# Side-chain edits to a minibinder against a Pseudomonadota thioesterase

## The starting design

The starting design was a 79-residue minibinder with three helices, modelled against a thioesterase family protein from Pseudomonadota.

Target sequence: MTERSGARAPCARIRVRAAFHGPPDSGNGGYSAGLIATAIGRELNVRLVRPVPLERELEVIAVEEARWEVRAEGATIATAAPATLSVDVPEPVPYVEAVDVSRHYAGFEQHAFPQCFVCGPQRPVGEGLRIFPGDVPGRGIVAAPWTPAPALESGGAVRPEFIWAALDCPGYFASGSAQVALLGELAVRIERPVHAGERCVVIGWPLAIEGRKHRVGTALFGEHGACCAFGVATWIRVAA

Starting binder sequence: MKLTEEEKRRLREELLERMRRDLERDIEIARRFFSSEEELEREYKDGIVIEYAFEVADDALDLIEDVFDEALREYKERQ

Predicted starting complex, target first:
């Protein structure tokens, strides 16, 4: 597509470091979406339409008043637009229960991306977020404990892109799918700061299923049970 | 929502033409970001599926995958 946006200067430049990959050669979707939304500085829905390159400069370009494109050497890899976040966040799951159900995380048996920054079981302690959502009996949700490492903080709070990352993979596991799926889009609202060392719980739950499109909710609860952030995502199942 | 067989045939032709153009324009750029042809093809295909999932009826997504495989095969034969 020939676009006459060559006169538009980027409003931001971002880079996804290799450590933050999901699939082997591309950025974790939630982390990447969070980095994009943070660079723009607004509450956005981010749609990922191409693999997010690692270690390359990405340009964020305002293409309309309320629409952005993210480009790698001219190819559009993501788009963003204002989000309308309206979802009923379920009651929190106590931390000790989240620890217990996380022992049965399905990704320990089989995982398409075992080195994923967020939920990969093969990422060592200290490298990945190691968010391992397990089924919470009787509630139709998944839950995982998460205690953010000090390295994730800046300015007294966990950086937004890591909050977005934490709200990535729990949505996948909430859909109840055994099939590989990819994050198509994510929107997140951060309501309260999260601190390193805080014993958090991340939950995910289904919202709607339309063929291969699975809409899900996610939420992050702080140590005292307050909802610190929540998200809505669409996951796309790929053929087996 | 279900497409008739005629609607699927028309959609297939339109998608194939679009994907031929997209591959010609984009895949050389994408190749710069990957060290493995297998990873490139898999991740690029996945991105295409995501993009079109928001444009076409749900029952057409298998068609997207089939059309992409055909377009990619044609592209590789020209290389």
């Amino acid at each position: 597509m020939t676009e006459r946006s060559g006169a538009r200067a980027p409003c931001a430049r971002i880079r996804v470091r290799a450590a933050f990959h999901g699939p082997p050669d591309s950025g974790n979707g939630g982390y990447s979406a969070g980095l994009i939304a943070t660079a723009i500085g607004r509450e956005l829905n981010v749609r990922l339409v191409r693999p997010v390159p690692l270690e390359r400069e990405l340009e964020v370009i305002a293409v309309e008043e309320a629409r952005w494109e993210v480009r790698a050497e001219g190819a559009t890899i993501a788009t963003a637009a204002p989000a309308t976040l309206s979802v009923d966040v379920p009651e929190p799951v106590p931390y000790v229960e989240a620890v217990d159900v996380s022992r049965h995380y399905a990704g320990f048996e089989q995982h398409a991306f075992p080195q994923c920054f967020v939920c990969g079981p093969q990422r060592p302690v200290g490298e990945g977020l190691r968010i391992f959502p397990g089924d919470v009996p009787g509630r139709g949700i998944v839950a995982a404990p998460w205690t953010p490492a000090p390295a994730l903080e800046s300015g007294g709070a966990v950086r937004p892109e890591f909050i977005w990352a934490a709200l990535d993979c729990p949505g996948y596991f909430a859909s109840g799918s055994a099939q590989v799926a990819l994050l198509g889009e994510l929107a997140v609202r951060i309501e309260r700061p999260v601190h390193a060392g805080e014993r958090c719980v991340v939950i995910g739950w289904p919202l709607a299923i339309e063929g291969r499109k699975h809409r899900v909710g996610t939420a992050l609860f702080g140590e005292h049970g307050a909802c610190c952030a929540f998200g809505v995502a669409t996951w796309i199942r790929v053929a087996a | 929502m279900k497409l008739t067989e005629e609607e699927k045939r028309r959609l297939r032709e339109e998608l194939l033409e679009r994907m031929r153009r997209d591959l010609e324009r984009d895949i050389e750029i994408a190749r710069r970001f990957f060290s493995s042809e297998e990873e490139l093809e898999r991740e690029y295909k996945d991105g295409i599926v995501i993009e079109y999932a928001f444009e076409v009826a749900d029952d057409a997504l298998d068609l997207i995958e089939d059309v992409f495989d055909e377009a990619l095969r044609e592209y590789k034969e020209r290389q």

The binder's first helix formed salt bridges from Asp26 and Arg32 to the target's Arg50 and Glu73, and set Phe33 against the target's Pro53, Arg56 and Ala72. The second helix ran from the target's Pro23–Ser26 loop to a stretch of strand surface, where binder Ile50 and Phe54 lay over the target's Leu182, Gly184, Thr234 and Ile236. The following loop and third helix presented acidic side chains to the target's Arg212 and Lys213.

All structures and effects described here were computed, and none was confirmed by experiment. Each design was made by editing the binder in the template, meaning the best design up to that point, and was compared with it.

## Lysine in place of Asp58

Predicted affinity was far lower, and the starting design remained the template. In the loop after the second helix, Asp58 had formed a salt bridge with the target's Lys213, close to Glu210. The edited binder could not be placed reliably, so repulsion between the two lysines is only a plausible explanation.

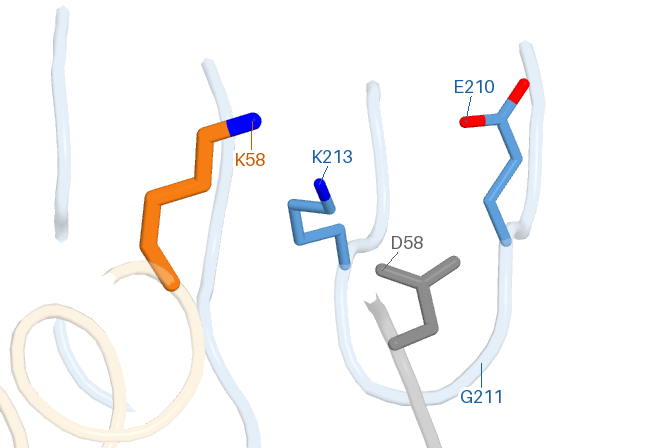
Lysine in place of Asp58, overlaid on the template's pose near target Glu210, Gly211 and Lys213, with the old side chain gray, the new one orange and target residues blue. These views use one predicted model apiece and draw its polar contacts as dashes; a bond that most other predictions lack is treated as absent in the text.

## Tryptophan in place of Phe54

This edit also gave a much lower predicted affinity and an uncertain pose. Phe54, on the second helix, had rested against the target's Arg47, Gly184, Glu185 and Thr234. The larger indole ring may not have fitted that space.

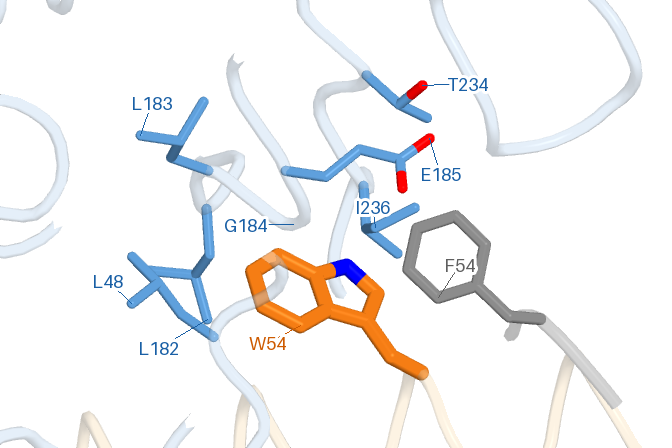
Tryptophan in place of Phe54, overlaid on the template's pose near target Gly184, Glu185, Thr234 and Ile236.

## Lysine in place of Arg32, lysine in place of Glu51 and aspartate in place of Leu61

Together these edits gave a far higher predicted affinity, and the design became the template. On the third helix, Leu61 had merely leaned against the target's Arg212, whereas aspartate added a salt bridge and backbone hydrogen bonds with it. Binder Lys32 kept the arginine's contacts, while Lys51 exchanged a salt bridge with target Arg50 for a nearby like charge. Asp61 seemed the likeliest source of the gain, but it was never tested alone.

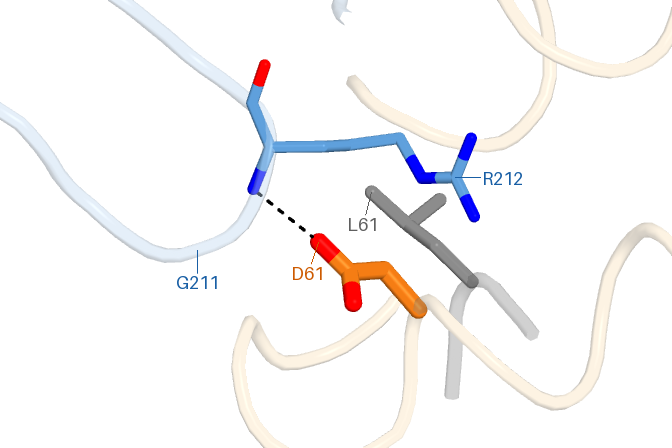
Aspartate in place of Leu61, with target Gly211 and Arg212.

## Tyrosine in place of Phe54

Predicted affinity was lower with tyrosine. The ring kept most of phenylalanine's neighbours but lost contact with the target's Gly184. Glycine lets a ring approach the backbone closely, and the added hydroxyl may have prevented that fit.

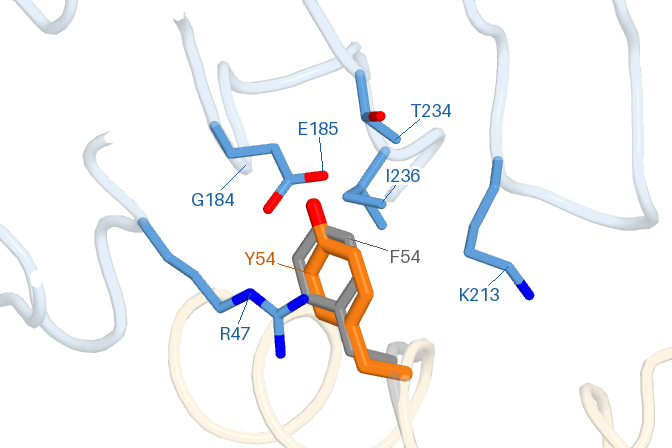
Tyrosine in place of Phe54, with target Arg47, Gly184, Glu185 and Ile236.

## Tryptophan in place of Tyr44, asparagine in place of Asp58 and glutamate in place of Asp62

The combination had a lower predicted affinity and was set aside. Binder Trp44 made fuller contact with target Arg50, but Asn58 offered target Lys213 a hydrogen bond instead of a salt bridge, and Glu62 lost a faint contact with target Arg212. The binder's Ile29 and Val49 also lost contacts, leaving no single cause identifiable.

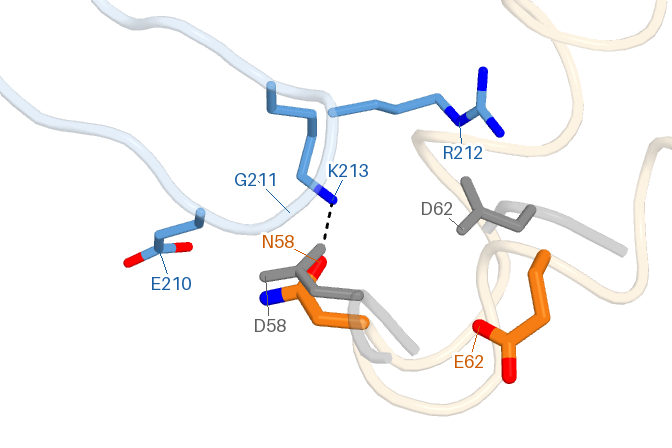
Asparagine in place of Asp58 and glutamate in place of Asp62, with target Glu210 through Lys213.

## Glutamate in place of Asp26, arginine in place of Lys32 and alanine in place of Ile50

Here predicted affinity was far lower. Binder Glu26 preserved the salt bridge to target Arg50, but Arg32 hydrogen-bonded to the backbone of target Glu73 instead of pairing with its charge. Binder Ala50 no longer reached target Leu182, and Ser35 lost its hydrogen bonds to target Asp25. Both polar and hydrophobic losses may have contributed.

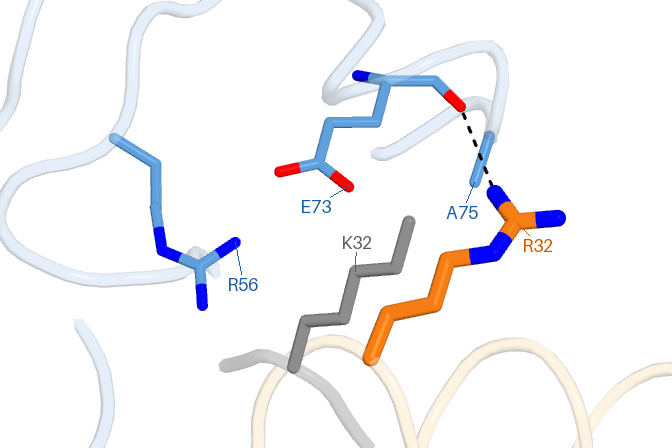
Arginine in place of Lys32, with target Arg56, Glu73 and Ala75.

## Histidine in place of Tyr44, glutamate in place of Gly47 and alanine in place of Val49

These second-helix edits left predicted affinity much lower and the pose unresolved. Binder Gly47 had lain just off the target's Val49, Arg50 and Pro51, where glutamate might have been crowded. Shortening the binder's own Val49 could also have cost its contacts with target Arg212 and Val238. Neither effect was separated from that of the histidine.

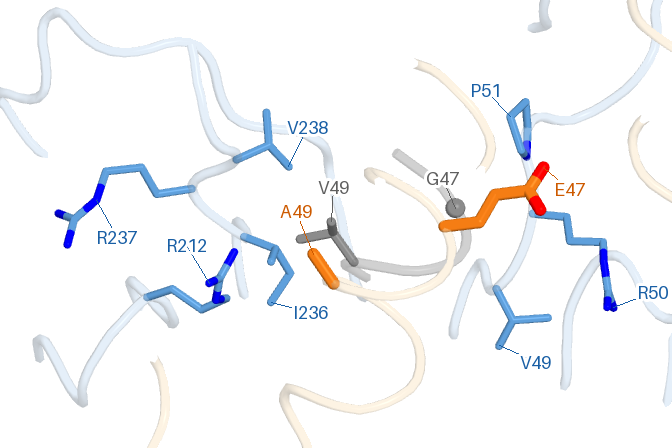
Alanine in place of Val49 and glutamate in place of Gly47, with target Val49, Arg50, Pro51, Arg212 and Val238.

## Methionine in place of Phe33

Methionine gave a lower predicted affinity. At the end of the first helix it still met the target's Pro53 and Ala72, but not Arg56 or Glu73. A broad aromatic ring probably covered this surface better than a narrow, flexible chain.

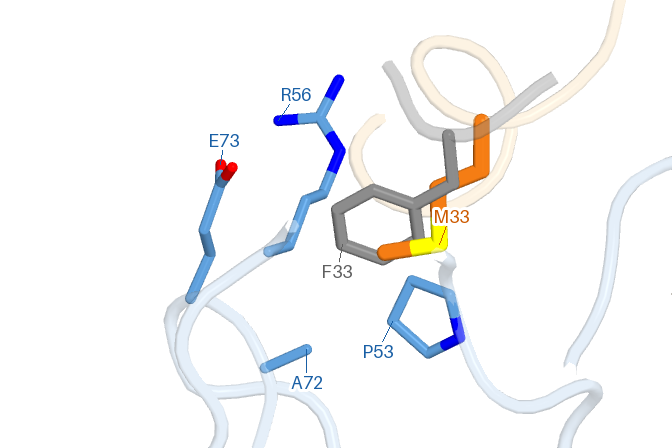
Methionine in place of Phe33, with target Pro53, Arg56, Ala72 and Glu73.

## Glutamine in place of Glu43

Predicted affinity was higher, and this design became the template. Early in the second helix, glutamine kept glutamate's contacts with the target's Ser26 and Pro51 and added a hydrogen bond to the backbone of Pro24. An amide can donate hydrogen bonds where a carboxylate cannot, and losing a negative charge near target Asp25 may also have helped.

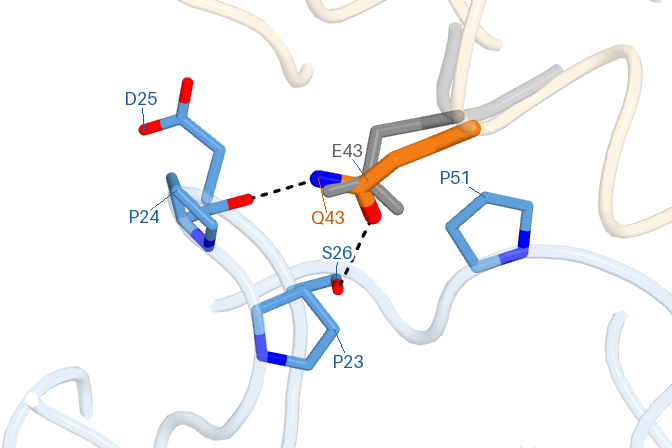
Glutamine in place of Glu43, with target Pro23 through Ser26 and Pro51.

## Lysine in place of Glu39

The design with lysine had a lower predicted affinity. Lys39 formed a salt bridge with the target's Asp25, but gave up glutamate's contact with Pro24, and binder Gln43 lost its hydrogen bond to that proline's backbone. The new charge pair apparently did not compensate for the altered fit along the loop.

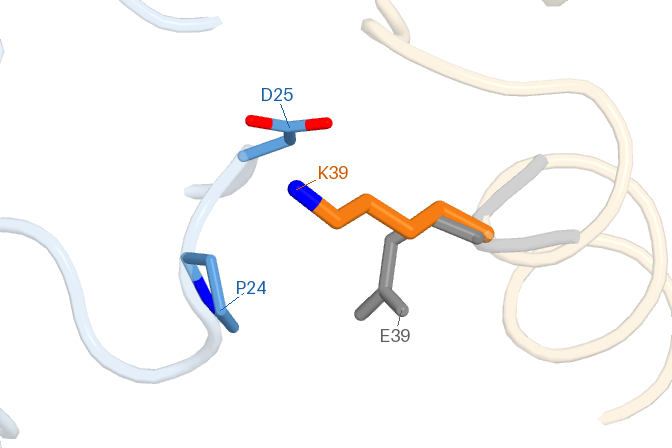
Lysine in place of Glu39, with target Pro24 and Asp25.

## Tyrosine in place of Phe54, with Gln43 present

On the newer template, tyrosine made predicted affinity far lower. The ring again lost the target's Gly184, and distant contacts went too, including binder Asp22's salt bridge to target Arg50 and binder Ser35's backbone hydrogen bond to target Asp25. A poor local fit may have shifted the binder more widely.

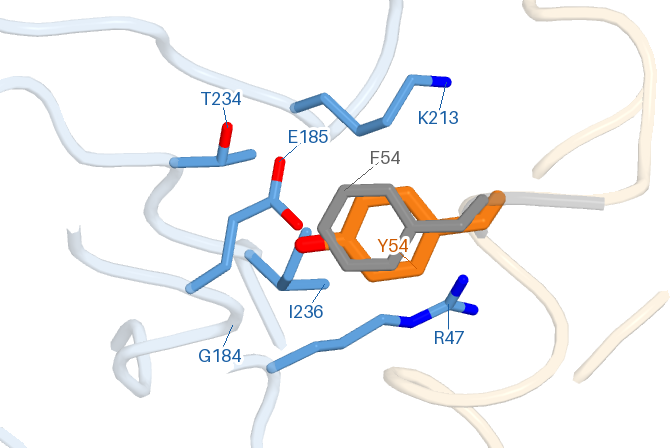
Tyrosine in place of Phe54, with target Gly184, Lys213, Thr234 and Ile236.

## Valine in place of Ile50

Predicted affinity was essentially unchanged, and the template was kept. Like isoleucine, valine touched both Leu182 and Ile236 of the target, suggesting that a slightly smaller branched side chain was sufficient here.

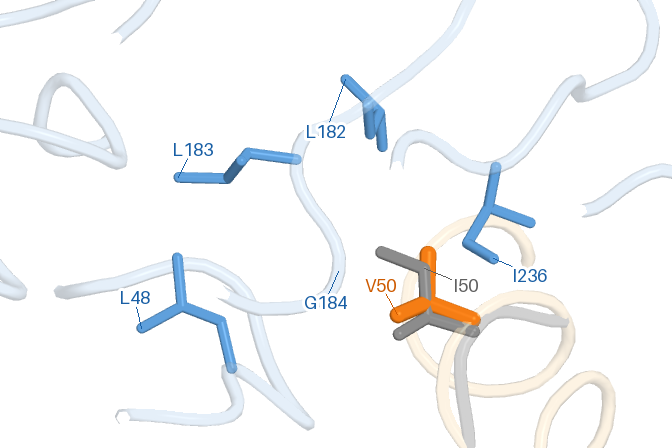
Valine in place of Ile50, with target Leu182, Gly184 and Ile236.

## Phenylalanine in place of Ala30

This edit brought a higher predicted affinity and was carried forward into the template. Alanine, on the first helix, had made no lasting contact, whereas the ring reached the target's Arg50, Pro51, Ala75 and Ile77. Covering this largely nonpolar patch probably outweighed the loss of binder Lys32's backbone hydrogen bond to target Arg56.

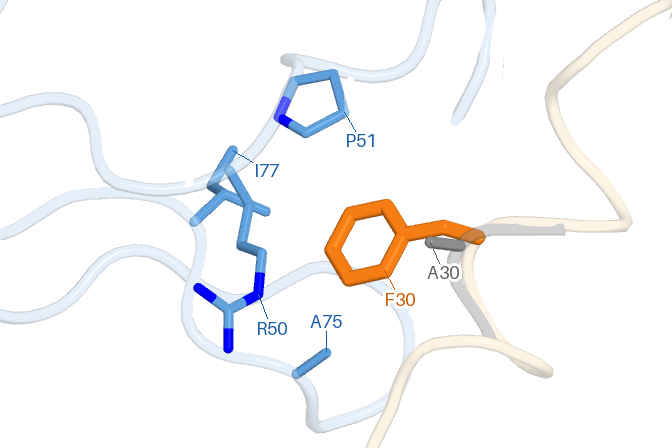
Phenylalanine in place of Ala30, with target Arg50, Pro51, Ala75 and Ile77.

## Glutamate in place of Phe54

With glutamate, predicted affinity was lower. The side chain only grazed the target's Arg47 and Lys213, while binder Ala53 and Asp58 lost their polar bonds to that lysine. Despite its basic neighbours, the site seemed better served by a nonpolar ring than by an acid.

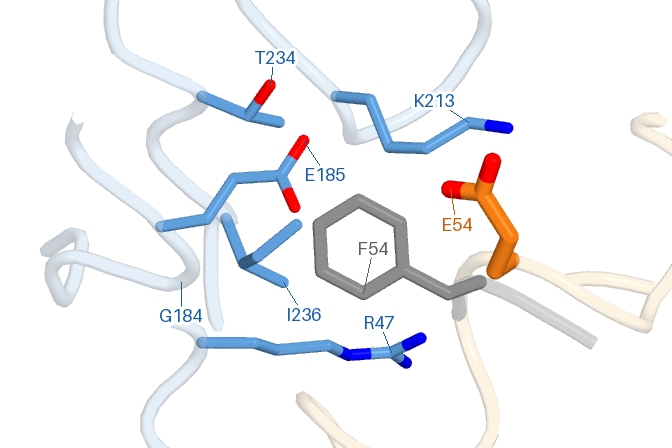
Glutamate in place of Phe54, with target Arg47, Gly184, Lys213 and Ile236.

## Lysine in place of Arg25, isoleucine in place of Val49 and glutamine in place of Glu65

Predicted affinity stayed about level, so the template stood. Binder position 25 remained out of steady contact, Ile49 reached target Arg212 and Val238 more fully than valine had, and Gln65 replaced a salt bridge to Arg212 with a hydrogen bond. These changes may have been minor or may have offset one another.

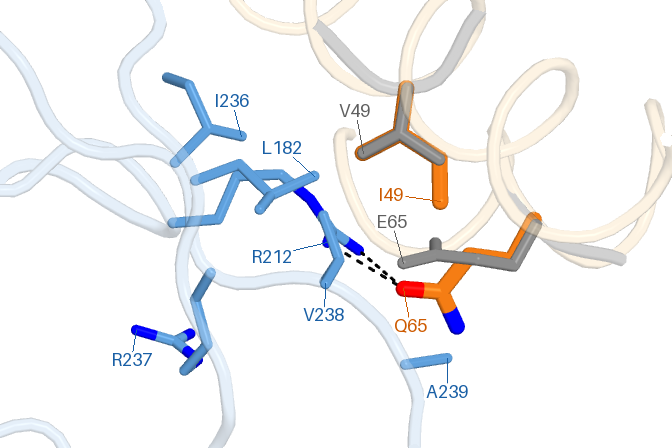
Isoleucine in place of Val49 and glutamine in place of Glu65, with target Arg212, Val238 and Ala239.

## Leucine in place of Phe34, serine in place of Glu39 and valine in place of Glu65

There was little change in predicted affinity, and the edits were not adopted. Binder Leu34 kept the ring's contacts with target Asp25 and Pro51. Binder Ser39 and Gln43 hydrogen-bonded to Asp25 instead of engaging target Pro24, and Val65 traded the salt bridge with target Arg212 for contact with Ala240. These positions appeared tolerant, at least in combination.

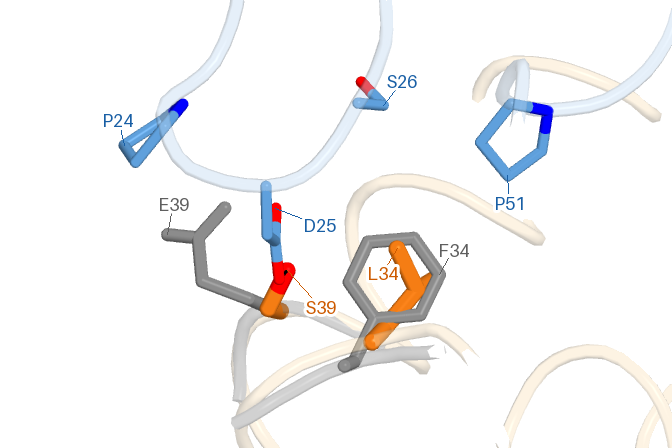
Leucine in place of Phe34 and serine in place of Glu39, with target Pro24, Asp25 and Pro51.

## Asparagine in place of Arg25, leucine in place of Asp26 and tyrosine in place of Ile29

Predicted affinity was far lower for this design. The binder took a different pose, in which Asn25 only brushed the target's Arg50 and Leu26 could not replace aspartate's salt bridge to it. Tyr29 occupied the target patch of Arg50, Pro51, Ala75 and Ile77 that binder Phe30 had covered. Competition between the rings, the lost charge pair, or both could have been responsible.

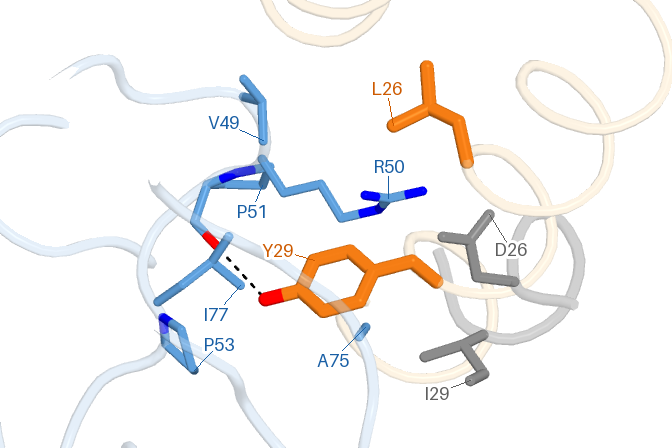
Tyrosine in place of Ile29 and leucine in place of Asp26, with the old binder overlaid on the new pose near target Arg50, Pro51, Ala75 and Ile77.

## Histidine in place of Asp58

Histidine left predicted affinity much the same, and the template was retained. It stayed against the target's Glu210 and Gly211, losing both the salt bridge to Lys213 and the like-charge encounter with Glu210. Those losses may have cancelled, and the bridge itself appeared dispensable.

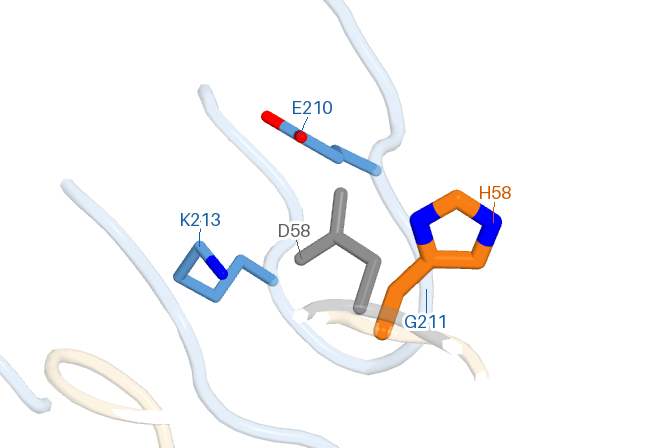
Histidine in place of Asp58, with target Glu210, Gly211 and Lys213.

## The best design and what the target favored

The best design carried phenylalanine in place of Ala30, lysine in place of Arg32, glutamine in place of Glu43, lysine in place of Glu51 and aspartate in place of Leu61. Its interface was modelled with confidence, and its predicted affinity was far higher than the starting design's.

Final binder sequence: MKLTEEEKRRLREELLERMRRDLERDIEIFRKFFSSEEELERQYKDGIVIKYAFEVADDADDLIEDVFDEALREYKERQ

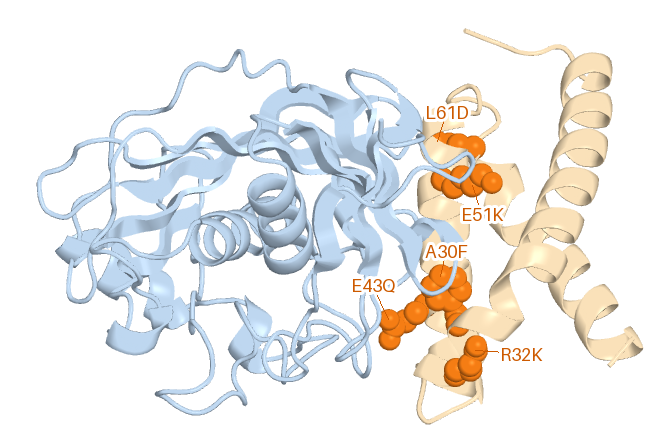
The whole final complex, with the target pale blue, the binder pale orange and side chains that differ from the start as orange spheres.

The predictions favored phenylalanine at three binder positions: 54 over the target's Gly184, 33 against its Pro53 and Arg56, and 30 on its patch around Pro51, Ala75 and Ile77. Binder position 50 accepted isoleucine or valine against target Leu182, and position 43 did better with an amide facing the target's Pro24–Ser26 loop. Acids at binder positions 26 and 61, facing target Arg50 and Arg212, were also favored, although that evidence came from combined edits.

The predictions argued against tryptophan, tyrosine or glutamate at binder position 54, methionine at 33, and lysine at 39 or 58. Less certainly, they discouraged alanine at 50, a large side chain at 47, and a second ring at 29 beside Phe30. Overall, they favored closely fitted nonpolar side chains and well-placed hydrogen bonds, and a new salt bridge did not by itself ensure an improvement.